Interviewer: The target is an HTH luxR-type domain-containing protein from Gammaproteobacteria, and the binder is an antibody Fv with a heavy chain (HC) and a light chain (LC).
Target sequence: MGNESQVITIEIIIEQYGAALWRLATTMEFDRTKCEDLYQNMLIAIWQALPKLREQIHLKAYIFRIARNRAISHLAYETNQQDKVTLDFDVPFDANPITELLVQKRQQQLLAAIQALPLGQREVIALYFEGFSYAEIAEVLQISENNVGVRISRAGSKLSEILLP
Starting HC and LC: VH: QVQLVQSGAEVKKPGSSVKVSCKASGGDLFFGDIIWVRQAPGQGLEWMGRIMLLMVNMNYAQKFQGRVTITADKSTTTAYMELSSLRSEDTAVYYCARLYPGQVHPYTVDWGQGTLVTVSS VL: DIQMTQSPSTLSASVGDRVTITCRASQSVSGGVAWYQQKPGKAPKLLIYKTENLESGVPSRFSGSGSGTEFTLTISSLQPDDFATYYCQQEYSFPVTFGQGTKLEIK
Where does the antibody sit?

Designer: On a mostly helical surface. Target Tyr128, Phe129, Tyr134 and Ile152 offer aromatic and greasy contacts, while His58, Ser133, Glu136 and Glu139 offer polar ones. HC covers the first group and LC most of the second. Binder numbering is sequential along each chain. Nobody has made or tested any of these antibodies: the structures are computed, and every effect on binding is a prediction.

Interviewer: Could I trouble you to assess whether LC S28G/S93L, in the first and third LC loops, turns this binder into a better or a worse one?

Designer: A worse binder, by prediction, so the parent sequence stays. In the parent, the backbone of LC Ser28 hydrogen-bonds to target His58, and LC Ser93 packs against target Glu136. The model places neither new side chain reliably. Greasy leucine beside an acidic glutamate is a plausible problem, but the two mutations come together and can't be separated.

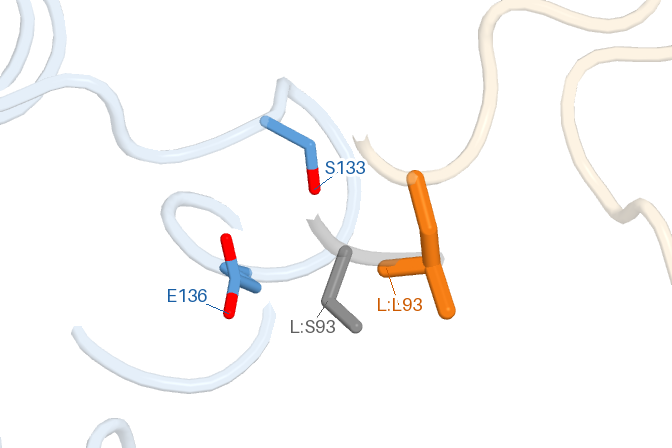
LC S93L near target Ser133 and Glu136, with the old side chain gray, the new one orange and the target's residues blue. Here and below, any dashes link polar atoms that lie close in one sampled model; only those that persist from model to model count as bonds in the text.

Interviewer: Describe the change in predicted affinity resulting from LC Y92F, in the third LC loop, on that same parent.

Designer: Predicted affinity falls, and the parent is kept. LC Tyr92 is a hub: it hydrogen-bonds to target His58 and Glu139, packs on His58, Ala135, Glu136 and Glu139, and its backbone bonds to Ser133. Phenylalanine keeps the ring but loses the hydroxyl, which probably costs polar contact here. The variant's own contacts can't be read with confidence.

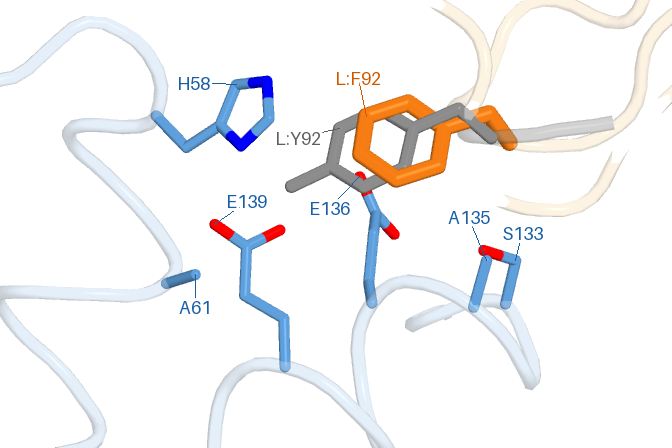
LC Y92F, with target His58, Ala61, Ser133, Ala135, Glu136 and Glu139.

Interviewer: Is the HC G102K/LC Y92F/F94W variant a poorer binder of the target than the parent sequence?

Designer: Yes, a poorer binder, as predicted; the parent stands. HC Gly102, in the third HC loop, only grazes target Tyr134 and Gly149, and LC Phe94 has similarly light contact with Gly131 and Ser133. LC Tyr92 is the hub we just discussed, and losing its hydroxyl again may well contribute. The shares of the lysine and the tryptophan stay unknown, since the model settles on no clear position for any of the three.

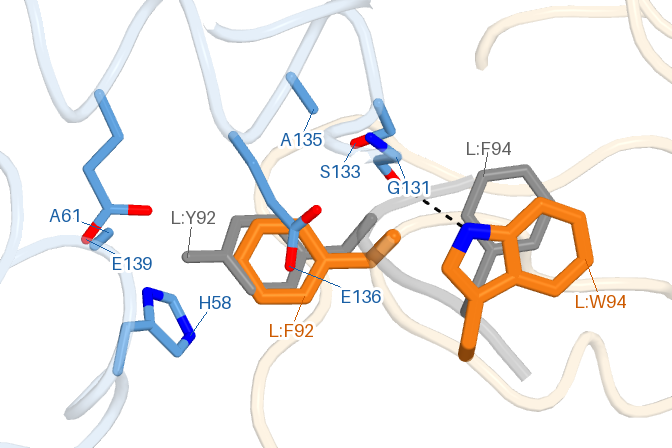
LC Y92F and F94W, with target His58, Ala61, Gly131, Ser133, Ala135, Glu136 and Glu139.

Interviewer: Tell me if HC L54R/LC S28G compromises binding. Position 54 is in the second HC loop.

Designer: Yes, binding is predicted to be compromised, and the parent is unchanged. HC Leu54 packs on target Phe129 in the parent; where Arg54 goes is uncertain. One possible reason is charge, because target Arg106 lies in this region, close to HC Lys74. But LC S28G is present too, so the arginine can't take all the blame.

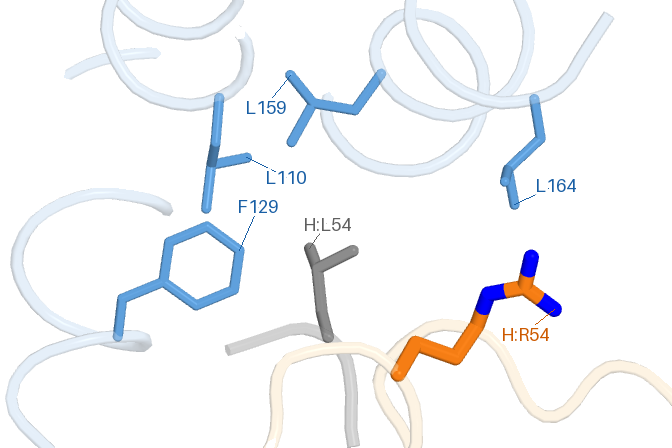
HC L54R laid onto the earlier design's pose, with target Leu110, Phe129, Leu159 and Leu164.

Interviewer: Choose one label for HC F31Y/LC S28Q/Y92F: beneficial, detrimental, or neutral.

Designer: Detrimental, by prediction, and not carried forward. HC Phe31, in the first HC loop, packs on target Gly156 and Leu159 in the parent, while LC Ser28 and Tyr92 make the contacts already described. None of the replacements has a dependable placement. Y92F is predicted to hurt on its own, so it may explain much of this; F31Y and S28Q remain unjudged.

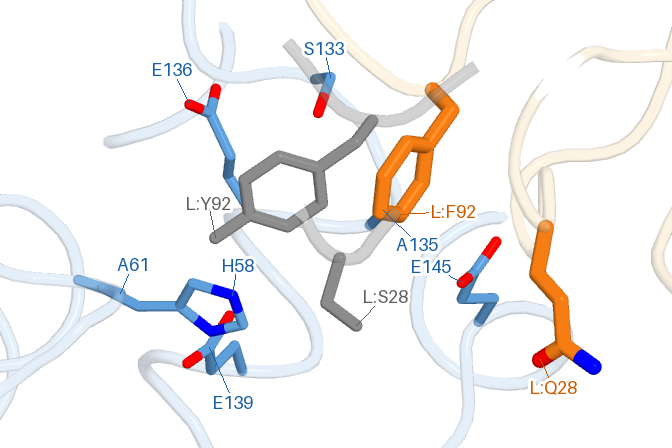
LC Y92F and S28Q, with target His58, Ala61, Ser133, Ala135, Glu136, Glu139 and Glu145.

Interviewer: Would LC S28T, by itself, make a better or a worse binder?

Designer: Neither; it is predicted to stay comparable, so the parent is retained. Threonine is still small and polar, which may be why it is tolerated. The parent's bond to target His58 also comes from the backbone at position 28, not the serine side chain. Whether that bond survives can't be read from the model.

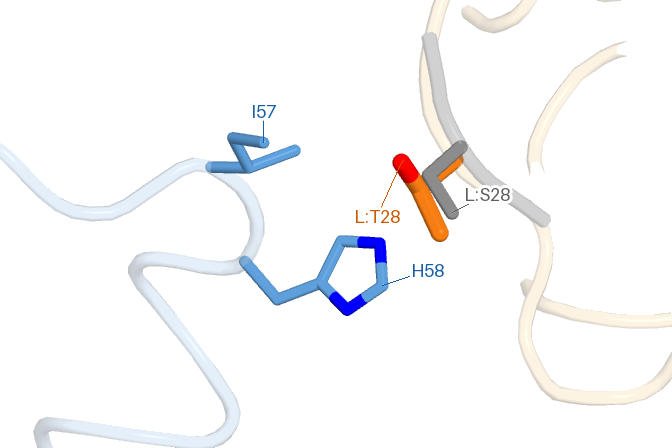
LC S28T, with target Ile57 and His58.

Interviewer: Describe the change in predicted affinity resulting from HC G102R alone.

Designer: Predicted affinity falls, and the parent stays. Glycine here has only a light touch on target Tyr134 and Gly149, so there is little contact to lose. Arginine's bulk may be the difficulty, but the model gives it no trustworthy position, and the contacts don't settle the matter.

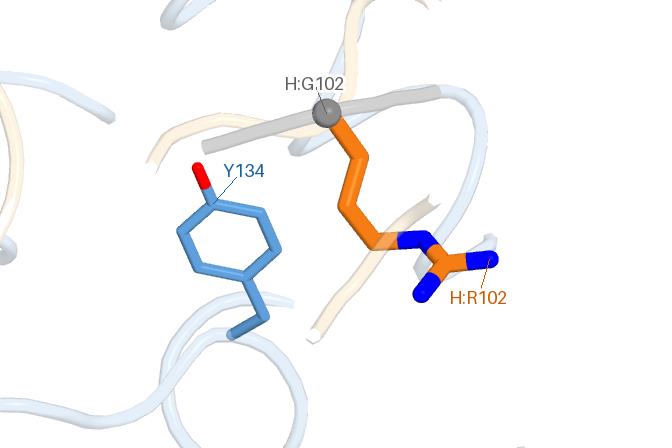
HC G102R, with target Tyr134.

Interviewer: Is the HC L54D/LC S28N variant a poorer binder of the target than the parent?

Designer: No, it is predicted to be a better binder, by a large margin, and it becomes the new parent sequence. HC Asp54 still packs on target Phe129. LC Asn28 keeps the backbone bond to His58 and adds packing on Ile57. Nearby, HC Leu53 gains a backbone bond to Tyr128 and packs on it, while HC Met55 loses its contacts with Leu110 and Phe129 and HC Asn57 its bond to the Phe129 backbone. An acidic side chain may suit a region containing Arg106, but the two mutations aren't separated.

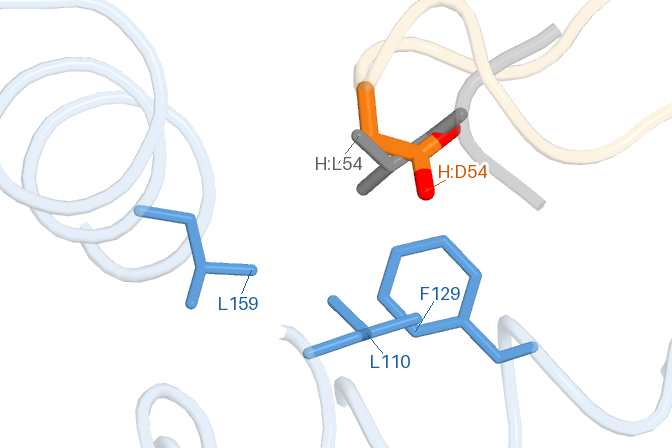
HC L54D, with target Leu110, Phe129 and Leu159.

Interviewer: On that new parent, tell me if HC L53G compromises binding.

Designer: Yes, it is predicted to, and the parent is kept. HC Leu53 packs on target Tyr128 and Gly156 and bonds to Tyr128 through its backbone. Glycine keeps only the backbone bond, so lost side-chain packing is the likely cost. HC Lys74 also loses a hydrogen bond to Ser160. New contacts, including one from HC Arg50 to the Gly131 backbone, don't appear to compensate.

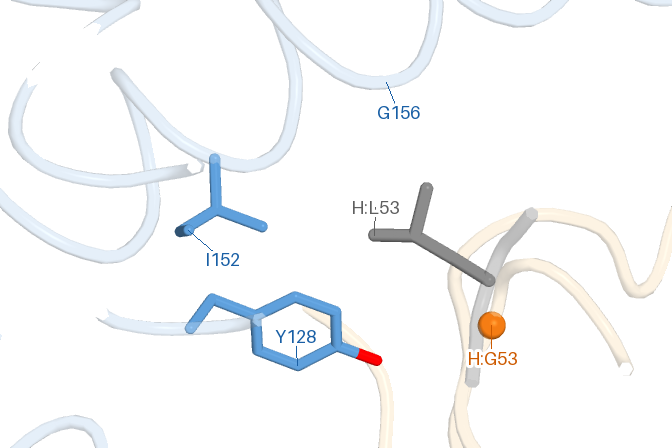
HC L53G, with target Tyr128, Ile152 and Gly156.

Interviewer: Choose one label for LC V96F, in the third LC loop: beneficial, detrimental, or neutral.

Designer: Beneficial, by prediction, and it becomes the parent. LC Val96 has no lasting contact with the target, whereas Phe96 packs on Ser133; the larger side chain probably reaches what valine doesn't. HC Phe31 also gains packing on Ile125 and Phe129. In exchange, HC Leu53 loses its contacts with Tyr128.

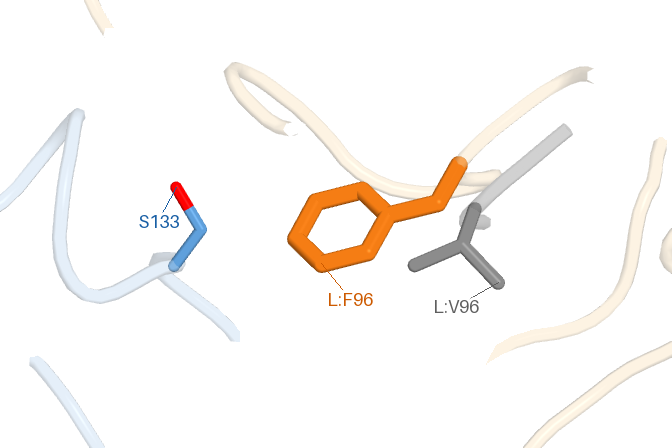
LC V96F, with target Ser133.

Interviewer: Does HC L53V/P106G turn this candidate into a better or a worse binder?

Designer: Neither; predicted binding is comparable, and the parent stays. Position 53 now has no steady target contact with either leucine or valine. HC Pro106, in the third HC loop, packs on target Tyr134, and Gly106 loses that. HC Lys74 also moves away from Arg106, which may offset the loss by easing a clash of like charges.

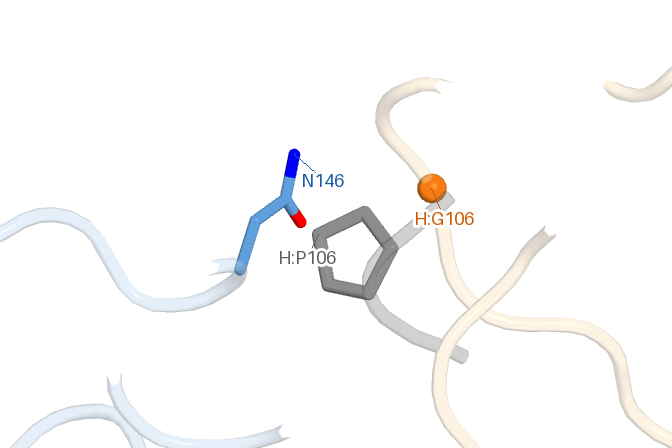
HC P106G, with the old binder laid onto the new pose and target Asn146 shown.

Interviewer: Describe the change in predicted affinity resulting from HC F30H/L53G/P101A.

Designer: Predicted affinity rises, and this candidate becomes the parent. On paper it gives up packing: HC Phe30 leaves Gly156, Ser160 and Leu164, with His30 just brushing Ser160, and HC Pro101 leaves Tyr134 and Ile152. But Gly53 regains a backbone bond to Tyr128, and HC Tyr100 now packs on Tyr134 and bonds to its backbone. Smaller side chains may let the loops settle closer, though no single mutation can be credited.

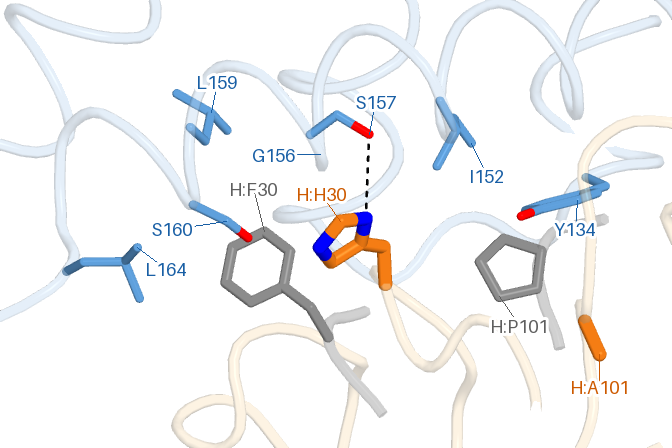
HC F30H and P101A, with target Tyr134, Ile152, Gly156, Ser157, Leu159, Ser160 and Leu164.

Interviewer: Is the LC G31P variant, changed in the first LC loop, a poorer binder than this parent?

Designer: Yes, a poorer binder, as predicted, so it is dropped. Neither residue touches the target, yet the whole pose shifts. HC Phe31 loses its packing on Tyr128 and Gly156, and HC Tyr100 its bond to the Tyr134 backbone; HC Ala101 gains contact with Tyr134. The contacts show what is lost, not why the proline causes it.

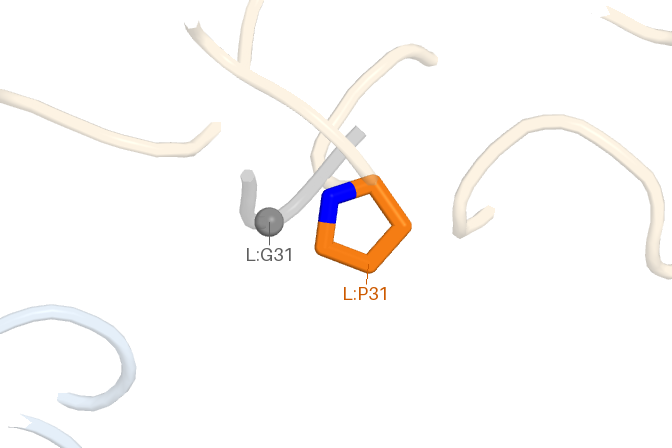
LC G31P, with the old binder laid onto the new pose and no target residue near enough to draw.

Interviewer: Tell me if HC P106G, now on its own, compromises binding.

Designer: Yes, binding is predicted to be compromised, and the parent remains. HC Pro106 makes only glancing contact with target Tyr134, Glu145 and Asn146, and glycine makes none. The larger losses are elsewhere: HC Tyr100 gives up Tyr134, and HC Phe31 gives up Tyr128. Glycine's flexibility may loosen the loop, but that is a guess.

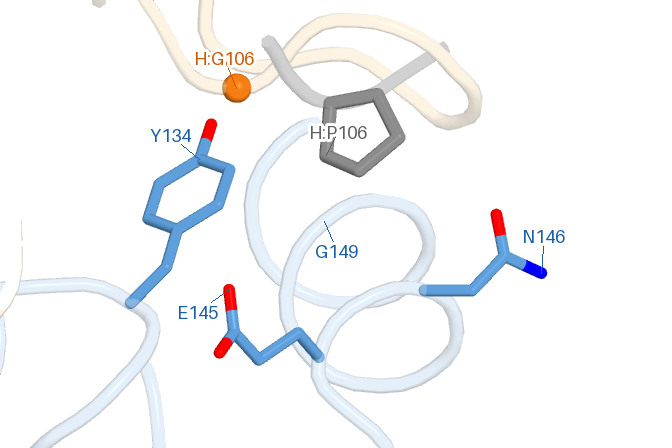
HC P106G, with target Tyr134, Glu145, Asn146 and Gly149.

Interviewer: Which design finishes as the best?

Designer: The parent from the HC F30H/L53G/P101A step, which also carries HC L54D and LC S28N/V96F. It is predicted to bind far better than the starting design.
Final HC and LC: VH: QVQLVQSGAEVKKPGSSVKVSCKASGGDLHFGDIIWVRQAPGQGLEWMGRIMGDMVNMNYAQKFQGRVTITADKSTTTAYMELSSLRSEDTAVYYCARLYAGQVHPYTVDWGQGTLVTVSS VL: DIQMTQSPSTLSASVGDRVTITCRASQNVSGGVAWYQQKPGKAPKLLIYKTENLESGVPSRFSGSGSGTEFTLTISSLQPDDFATYYCQQEYSFPFTFGQGTKLEIK

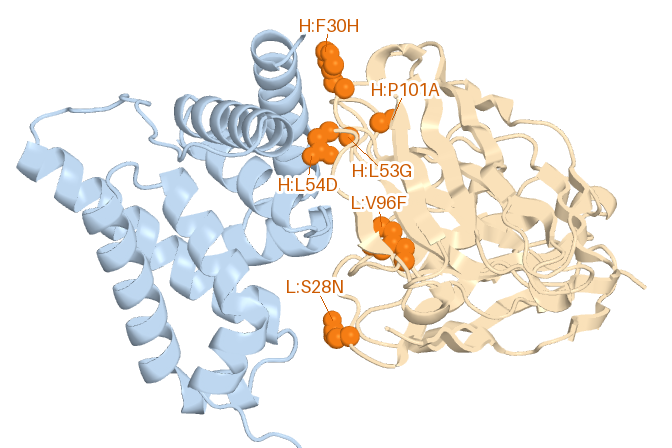
The whole final complex, with the target pale blue, the binder pale orange and the side chains that differ from the start as orange spheres.

Interviewer: So what does this target want from a binder?

Designer: The predictions favor an aromatic, polar-tipped residue at LC 92: tyrosine reaches His58 and Glu139, and every candidate with phenylalanine there fares worse. Beside it, LC 96 favors a large aromatic against Ser133. LC 28 favors small polar side chains: threonine is tolerated and asparagine belongs to a strong pair, while glycine and glutamine appear only in losing combinations. LC 93 looks better polar, facing Glu136, though leucine was never tried alone.

On HC, Phe31 packs among Tyr128, Phe129, Ile152 and Gly156, Asp33 bonds to Tyr128, and Tyr100 holds Tyr134. Position 54 seems to prefer acidic over basic, with partners clouding both results. Position 53 depends on context: glycine hurts while leucine is packing, but fits a winning set once that packing is gone.

What to avoid is a long basic side chain at HC 102, proline at LC 31 and, in the final design, glycine at HC 106. The last two show that a residue with little or no target contact can still matter to the predicted pose.